# Mutating an antibody Fv against ribosomal protein uS8

The starting design was an antibody Fv modelled against uS8, a protein of the bacterial small ribosomal subunit.

Target sequence: MDKVANLLISIKNAYRSSKTPILVKTSKYKLEILKILKKYKYIIDFKKVEDSNVEIVLDTENRIDMPIKRDSKPGRRLYIRSKDIYLPRKGIIILSTSKGLKESREAKKEKIGGEKLFSIIE

Starting design: VH: EVKLHQSGAELVNPGASVKISCKAPGYTFTNQYIEWVKQRPGHGLEWIGEIRPYNGETNYNEKFKDKATFTADTSSNTAYMQLSSLTSDDSAVYYCAKSNFTYWGQGTTVTVSS VL: DIELTQSPSSMYASLGERVTITCKASQDVGVFLNWFQQKPGKSPKTLIYHTDSLQDGVPSRFSGSGSGQDYSLIISSLEFEDMGIYYCLQLWKKPKTFGGGTKLELK

Co-folded model of the target and the binder:
């Protein structure tokens, strides 16, 4: 089940409709993705609400889209060595590494490879 | 940089009310909760509650439900906390905060005279 | 209510020393734990949000870690400007609650 894609698509659709805040059902893994999205300013914040739900505040005044690319998919995973990591001029590439989720620039600096999960390339 | 600006210090009589303001410059005021916190020596920090200015939604700490009332004015990007029936126990520094407490106001000292 | 117990309540440390402050929650708070610093007469300054995310403008010598009930704030190399009181705050369950603070003083 591709829960990462569902989260990213929900955020993308909310930007396209200028909808904020949005409510999503979370998991530990999705929360790690949200932490990265906040760190790189793709979302303003997220806040725990009832049960397993999180409220996400989007920057709809400064952003109209989040152009995602799902790199690794169920049934076909993309692994990349640290020396082969591509650094985009604009945007981020997110890797799943032995040390958790890492952005491409961080992973290359730490000399850690991993599974290329998704990218936001503008 | 996001800065929250609170109203100035208040010296008030017991039994009176006081209204503290918290101005959040910028366009994101309406979509995030504004948090209110009380700080005094010996009692640490206490969450009073929160308001979402966009829809007026409030959540109060039960301890403060009969003491504090939150309002907001979206046209001026200002949240308000009114404290009623003041006693010496209400003498404290009161803070507002935004974005899950990542941005804090400078504080408002309320002193209730004897 | 979720109780946050900070350890130690106060401490002395030398410049350049690695300092660790802990916060134990009475129940699992997941990623929803913040750390902030307060200097005398000043407003709080958030250092770490969501357990281990560094707030903009905060020096990289600060870091956070933890999960569930056990959380830590780490200062890798103490500087003179790091004196003050450090607090943890949980945002998992209402009412939101604060630790009792850790006063950090230089020797």
């Amino acid at each position: 089940m591709d829960k990462v894609a569902n989260l990213l698509i929900s955020i993308k659709n909310a930007y396209r409709s200028s909808k904020t805040p949005i409510l999503v059902k979370t998991s530990k893994y999705k929360l790690e993705i949200l932490k990265i999205l906040k760190k790189y300013k793709y979302i303003i914040d997220f806040k725990k609400v009832e049960d397993s739900n999180v409220e996400i505040v989007l920057d709809t005044e400064n952003r109209i889209d989040m152009p995602i690319k799902r790199d690794s998919k169920p049934g076909r995973r993309l692994y990349i060595r640290s020396k082969d990591i591509y650094l985009p001029r604009k945007g981020i590439i997110i890797l799943s590494t032995s040390k958790g989720l890492k952005e491409s620039r961080e992973a290359k600096k730490e000399k850690i490879g991993g599974e290329k999960l998704f990218s936001i390339i503008e | 940089e996001v800065k929250l600006h609170q109203s100035g210090a208040e010296l008030v009589n017991p039994g009176a009310s006081v209204k503290i303001s918290c101005k959040a410059p910028g366009y994101t005021f309406t979509n995030q909760y504004i948090e209110w916190v009380k700080q005094r020596p010996g009692h640490g920090l206490e969450w009073i509650g929160e308001i979402r200015p966009y829809n007026g939604e409030t959540n109060y700490n039960e301890k403060f439900k009969d003491k504090a009332t939150f309002t907001a004015d979206t046209s001026s990007n200002t949240a308000y906390m009114q404290l009623s029936s003041l006693t010496s126990d209400d003498s404290a520094v009161y803070y507002c905060a935004k974005s899950n407490f990542t941005y804090w106001g400078q504080g408002t000292t309320v002193t209730v005279s004897s | 209510d979720i109780e946050l117990t900070q350890s130690p309540s106060s401490m002395y440390a030398s410049l350049g020393e690695r300092v660790t402050i802990t916060c134990k929650a009475s129940q699992d708070v997941g990623v929803f734990l913040n750390w902030f610093q307060q200097k005398p007469g000043k407003s709080p300054k958030t250092l770490i949000y969501h357990t281990d995310s560094l707030q903009d403008g905060v020096p990289s010598r600060f870091s956070g870690s933890g999960s569930g009930q056990d959380y830590s704030l780490i200062i890798s190399s103490l500087e003179f400007e790091d004196m003050g009181i450090y607090y943890c705050l949980q945002l998992w369950k209402k009412p939101k609650t604060f630790g009792g603070g850790t006063k950090l003083e230089l020797k």

Structures and outcomes alike came from computer prediction, with no assay behind them. Residues are numbered sequentially along each chain.

The Fv sat across a lysine-rich helix and neighboring strands. Heavy E50, light D52 and light D56 formed salt bridges with target K47, K35 and K41, respectively, while heavy R52 paired with target E55. Aromatic side chains supplied much of the packing, and heavy N100 hydrogen-bonded to target D45 and the backbone of target F46. This was the first working design, the best so far against which a mutant was compared.

## Light F32L and S53R

Light F32L with S53R ranked far lower than the start and gave no reliable pose. Light F32, in CDR-L1, had packed against target L31, F46, K47 and K48, a patch that leucine may cover poorly. Light S53 had grazed target K35, which could repel an arginine.

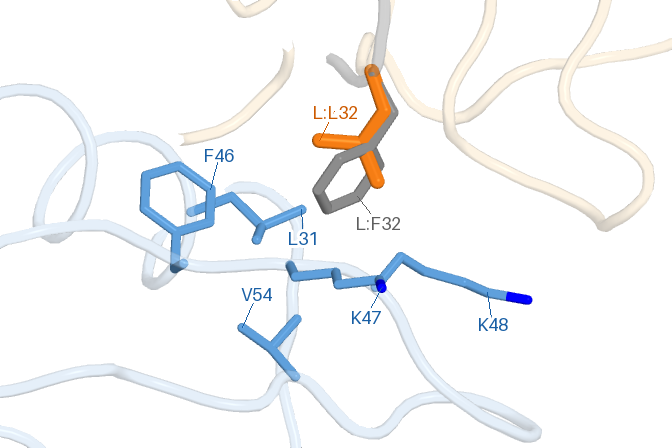
Light F32L on the earlier pose, with the old side chain gray, the new one orange, and target L31, F46, K47 and K48 blue. The close-ups each come from a single predicted structure, whose polar contacts are dashed; the text counts only contacts that most of the models share.

## Light F32Y, S53D and D56L

Light F32Y, S53D and D56L were predicted to weaken binding greatly, leaving the placement uncertain. Tyrosine added a hydroxyl at a partly nonpolar patch, and leucine removed the charge that had paired light D56 with target K41. The three effects could not be separated.

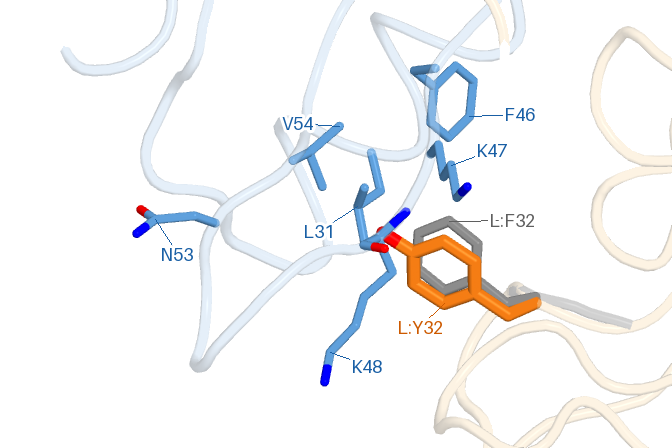
Light F32Y on the earlier pose, beside target L31, F46, K47 and K48.

## Light Y49V and D52N

The light Y49V and D52N mutant underperformed badly in silico. Light Y49, a framework residue, had rested against target K38, which valine may be too short to reach. Neutral asparagine could not preserve the salt bridge to target K35. No dependable pose emerged to check either explanation.

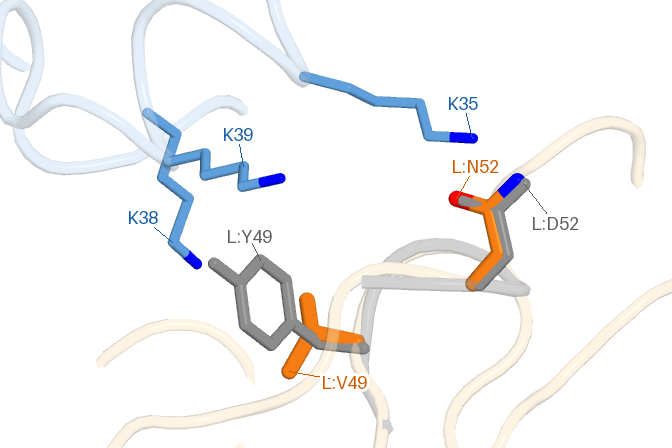
Light Y49V and D52N on the earlier pose, near target K35, K38 and K39.

## Heavy Y27W and N100L, light F32Y

Heavy Y27W and N100L with light F32Y were computed to be highly unfavorable, with no clear binding mode. In CDR-H3, leucine lacked the amide suited to hydrogen bonding with target D45 and F46. Heavy Y27 had only brushed target E61, whereas the light mutation altered a well-packed ring.

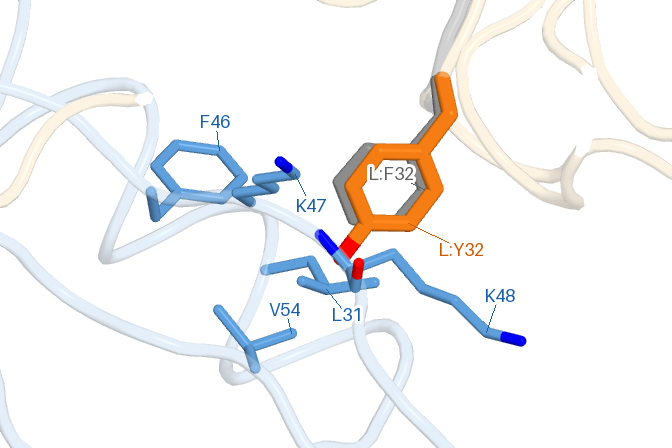
Light F32Y overlaid on the earlier pose, among target L31, F46, K47 and K48.

## Heavy F101I, light H50Y and S53D

With heavy F101I, light H50Y and light S53D, the modelled interaction got stronger, and all three entered the working design. Light Y50, in CDR-L2, kept histidine's packing and hydrogen bonds with target K35 and F46 and added a hydrogen bond to target D45, plausibly through its longer reach. Light D53 lay loosely against target K35 and K39, where negative charge may have helped. Neither residue at heavy 101 made a lasting target contact.

Elsewhere, heavy N100 lost its hydrogen bonds, heavy Q32 left target V57, and light K94 approached the similarly charged target K47. The net gain could be credited only to the combination.

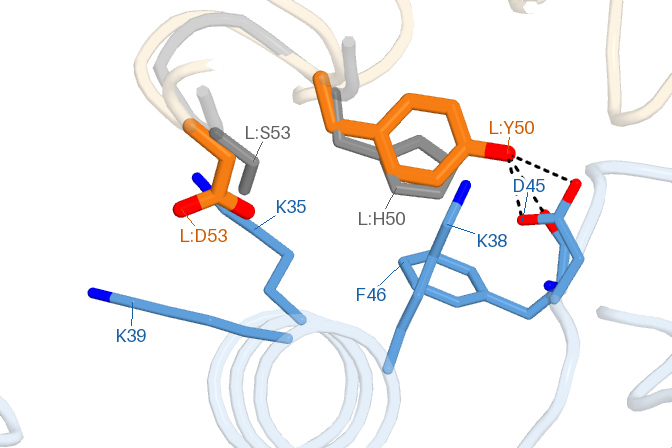
Light H50Y and S53D with target K35, K38, K39, D45 and F46.

## Light D53A and L91R

Light D53A with L91R ranked far below the new working design and could not be placed reliably. Alanine removed the acid near target K35 and K39, while arginine added bulk and positive charge where light L91 had skimmed target K48. Both plausibly suited the lysines poorly.

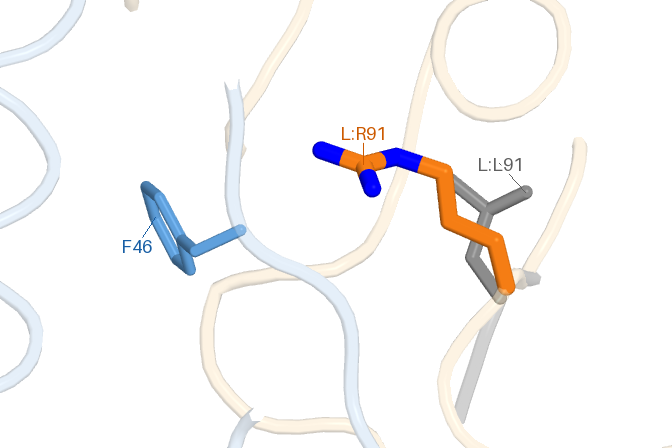
Light L91R on the earlier pose, with target F46.

## Heavy N31S and Y33S, light D52A

Predicted binding weakened sharply with heavy N31S, heavy Y33S and light D52A, and the pose was unresolved. Heavy N31 had only glancing contacts with target T20, P21 and V57. The likelier costs were losing the heavy Y33 ring against target K47 and the light D52 salt bridge to target K35.

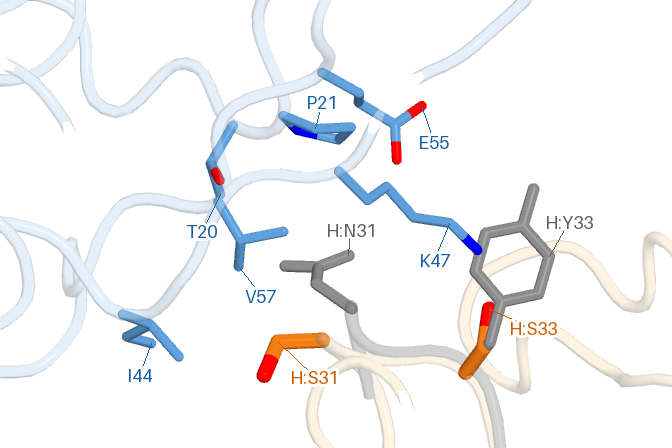
Heavy N31S and Y33S on the earlier pose, near target T20, P21, K47 and V57.

## Heavy S99T, light F32M

Heavy S99T with light F32M was computed to be strongly unfavorable and yielded no trustworthy pose. Threonine added a branch at a site lightly touching target D45. Flexible methionine may have been a poor substitute for a flat ring against target L31 and F46.

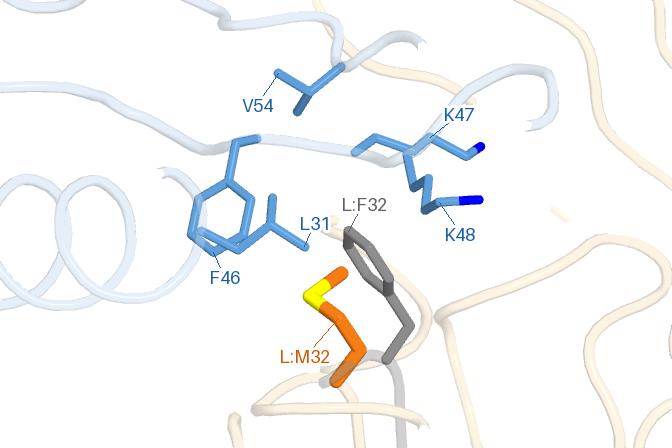
Light F32M with target L31, F46, K47 and K48.

## Heavy Y33R, light Y49F and Y50W

Heavy Y33R with light Y49F and Y50W underperformed severely in silico, without a settled placement. Arginine brought positive charge to a position facing target K47. Phenylalanine kept a ring for target K38 but lost the hydroxyl, and bulkier tryptophan may have disturbed the hydrogen bonds of light Y50.

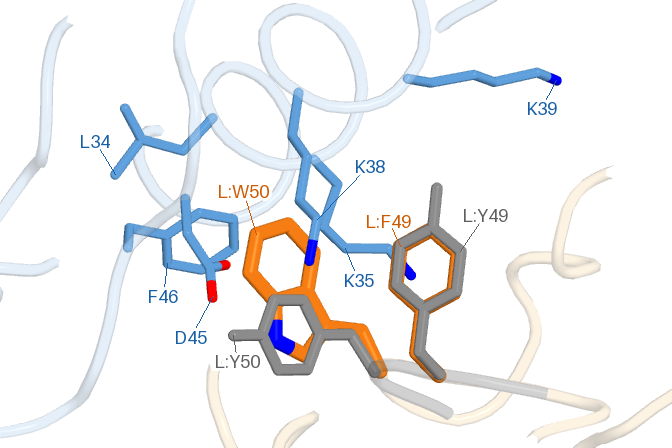
Light Y50W and Y49F on the earlier pose, beside target K35, K38, D45 and F46.

## Heavy E50D, light F32Q and D52Y

The modelled interaction got much weaker with heavy E50D, light F32Q and light D52Y, and its geometry was uncertain. The shorter heavy-chain acid may have fallen short of target K47. The light mutations made a packing residue polar and removed the countercharge for target K35.

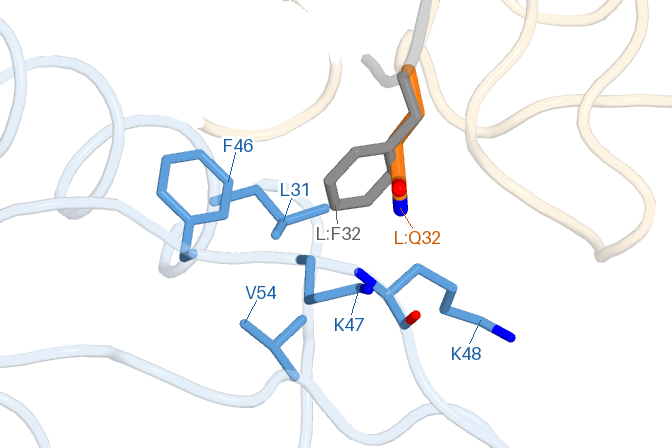
Light F32Q on the earlier pose, facing target L31, F46, K47 and K48.

## Light V31K, F32W and W92E

Light V31K, F32W and W92E ranked far lower, with no convincing pose. Light V31 had packed against target L31 and K35, probably an awkward setting for another lysine. Tryptophan may have crowded the phenylalanine's site, and glutamate, despite its complementary charge, removed the ring lying against target K48.

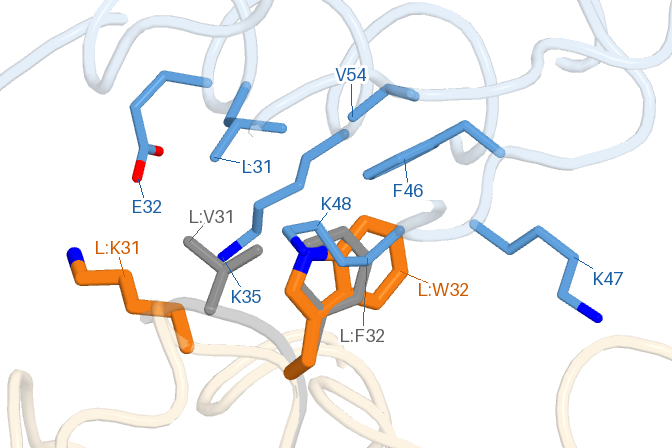
Light F32W and V31K on the earlier pose, near target L31, K35, F46 and K48.

## Heavy Y33L, light W92F

Heavy Y33L with light W92F was predicted to weaken binding substantially, and the Fv found no clear placement. The original rings had lain against target K47 and K48, respectively. Both replacements were hydrophobic but smaller, suggesting that shape mattered at one or both sites.

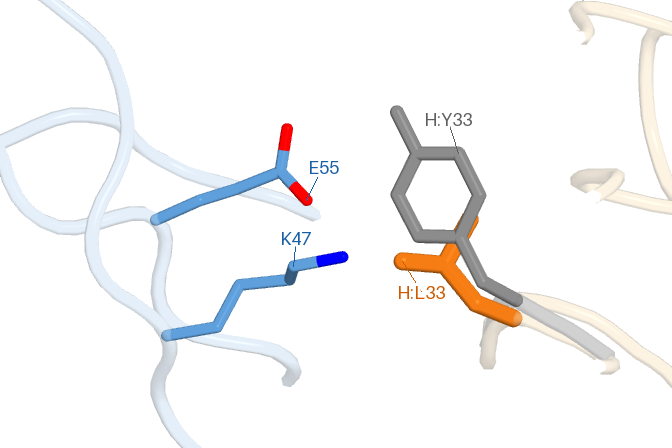
Heavy Y33L on the earlier pose, with target K47 and E55.

## Heavy Y33F, light D53Q

Heavy Y33F and light D53Q underperformed by a wide margin in silico, and the Fv adopted a different pose. Heavy F33 packed against target E61 instead of K47, while light Q53 hydrogen-bonded to target K41 rather than grazing K35 and K39. The lost hydroxyl, the lost charge or both may have favored the earlier arrangement.

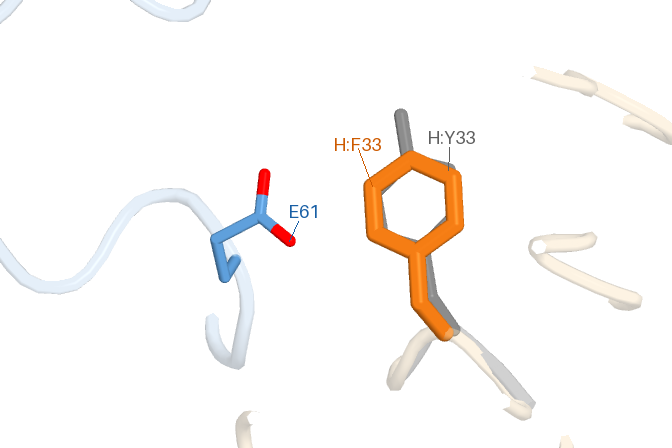
Heavy Y33F with target E61, the earlier binder overlaid on the mutant's pose.

## Heavy Y33N, light D56E and K96D

Heavy Y33N with light D56E and K96D ranked lower. Heavy N33 scarcely reached target K47, and light E56 lost the salt bridge to target K41 despite keeping its charge. These losses apparently outweighed both the removal of light K96's positive charge near target K47 and the hydrogen bonds gained by heavy S99 and N100.

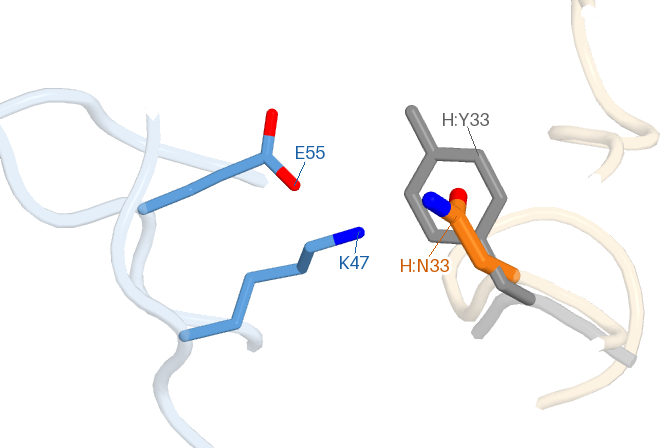
Heavy Y33N with target K47 and E55.

## Heavy Y33Q and S99H

Heavy Y33Q with S99H was computed to be very unfavorable, leaving the pose in doubt. Glutamine offered no ring for target K47 to rest against, and histidine may have been too large where serine had just reached target D45.

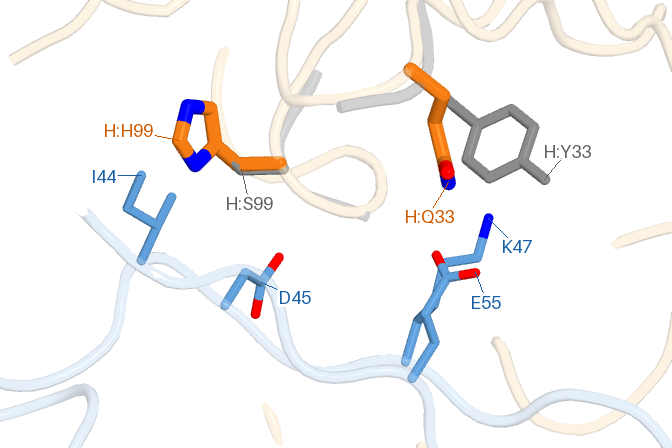
Heavy Y33Q and S99H on the earlier pose, near target I44, D45, K47 and E55.

## Heavy E57K, light K94S

Heavy E57K with light K94S outperformed the working design in silico, and both were kept. Light K94, in CDR-L3, had sat near target K47, while serine made no persistent contact, so relief of repulsion is a plausible explanation. Heavy 57 had no stable target contact before or after, leaving its role unexplained.

Heavy N100 also regained its hydrogen bonds to target D45 and F46, and heavy T28 packed against target I44, although light F32 lost its packing with target K47.

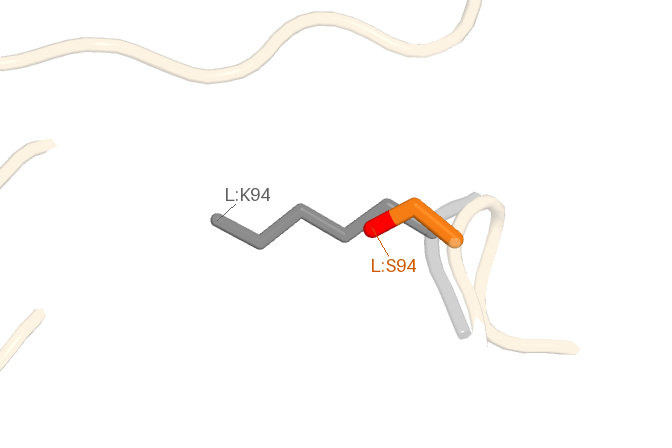
Light K94S, with no target residue close enough to be drawn.

## The design with heavy E57K and F101I, light H50Y, S53D and K94S

The best design carried these five mutations and ranked far higher than the start, with a confidently predicted interface.

Final design: VH: EVKLHQSGAELVNPGASVKISCKAPGYTFTNQYIEWVKQRPGHGLEWIGEIRPYNGKTNYNEKFKDKATFTADTSSNTAYMQLSSLTSDDSAVYYCAKSNITYWGQGTTVTVSS VL: DIELTQSPSSMYASLGERVTITCKASQDVGVFLNWFQQKPGKSPKTLIYYTDDLQDGVPSRFSGSGSGQDYSLIISSLEFEDMGIYYCLQLWKSPKTFGGGTKLELK

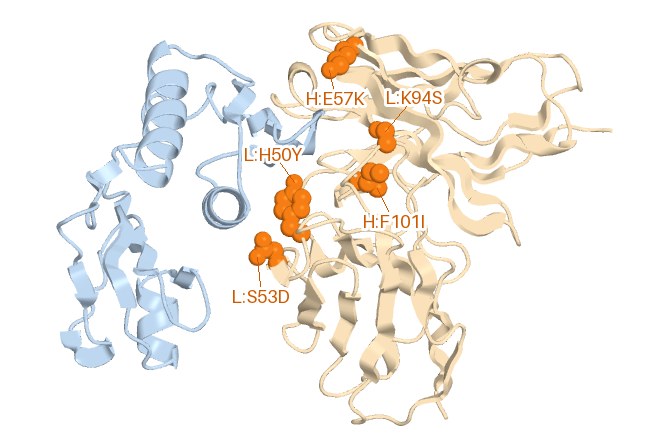
The final complex, with the target pale blue, the binder pale orange and side chains that differ from the start as orange spheres.

On this target, the predictions favored aromatic packing combined with acids facing the lysines. Light F32 covered target L31, F46 and K48, while heavy Y33, light Y49 and light W92 lay against target K47, K38 and K48. Tyrosine at light 50 and asparagine at heavy 100 supplied hydrogen bonds to target D45 and the F46 backbone.

The favored salt bridges joined heavy E50, light D52 and light D56 to target K47, K35 and K41, and heavy R52 to target E55. An acid at light 53 and a small neutral residue at light 94 accompanied the gains.

The predictions disfavored mutants that replaced light F32 or heavy Y33, even with other aromatics, altered the bridging acids, or added positive charge beside target lysines. Because every mutant combined mutations, these preferences remain inferences for any single position.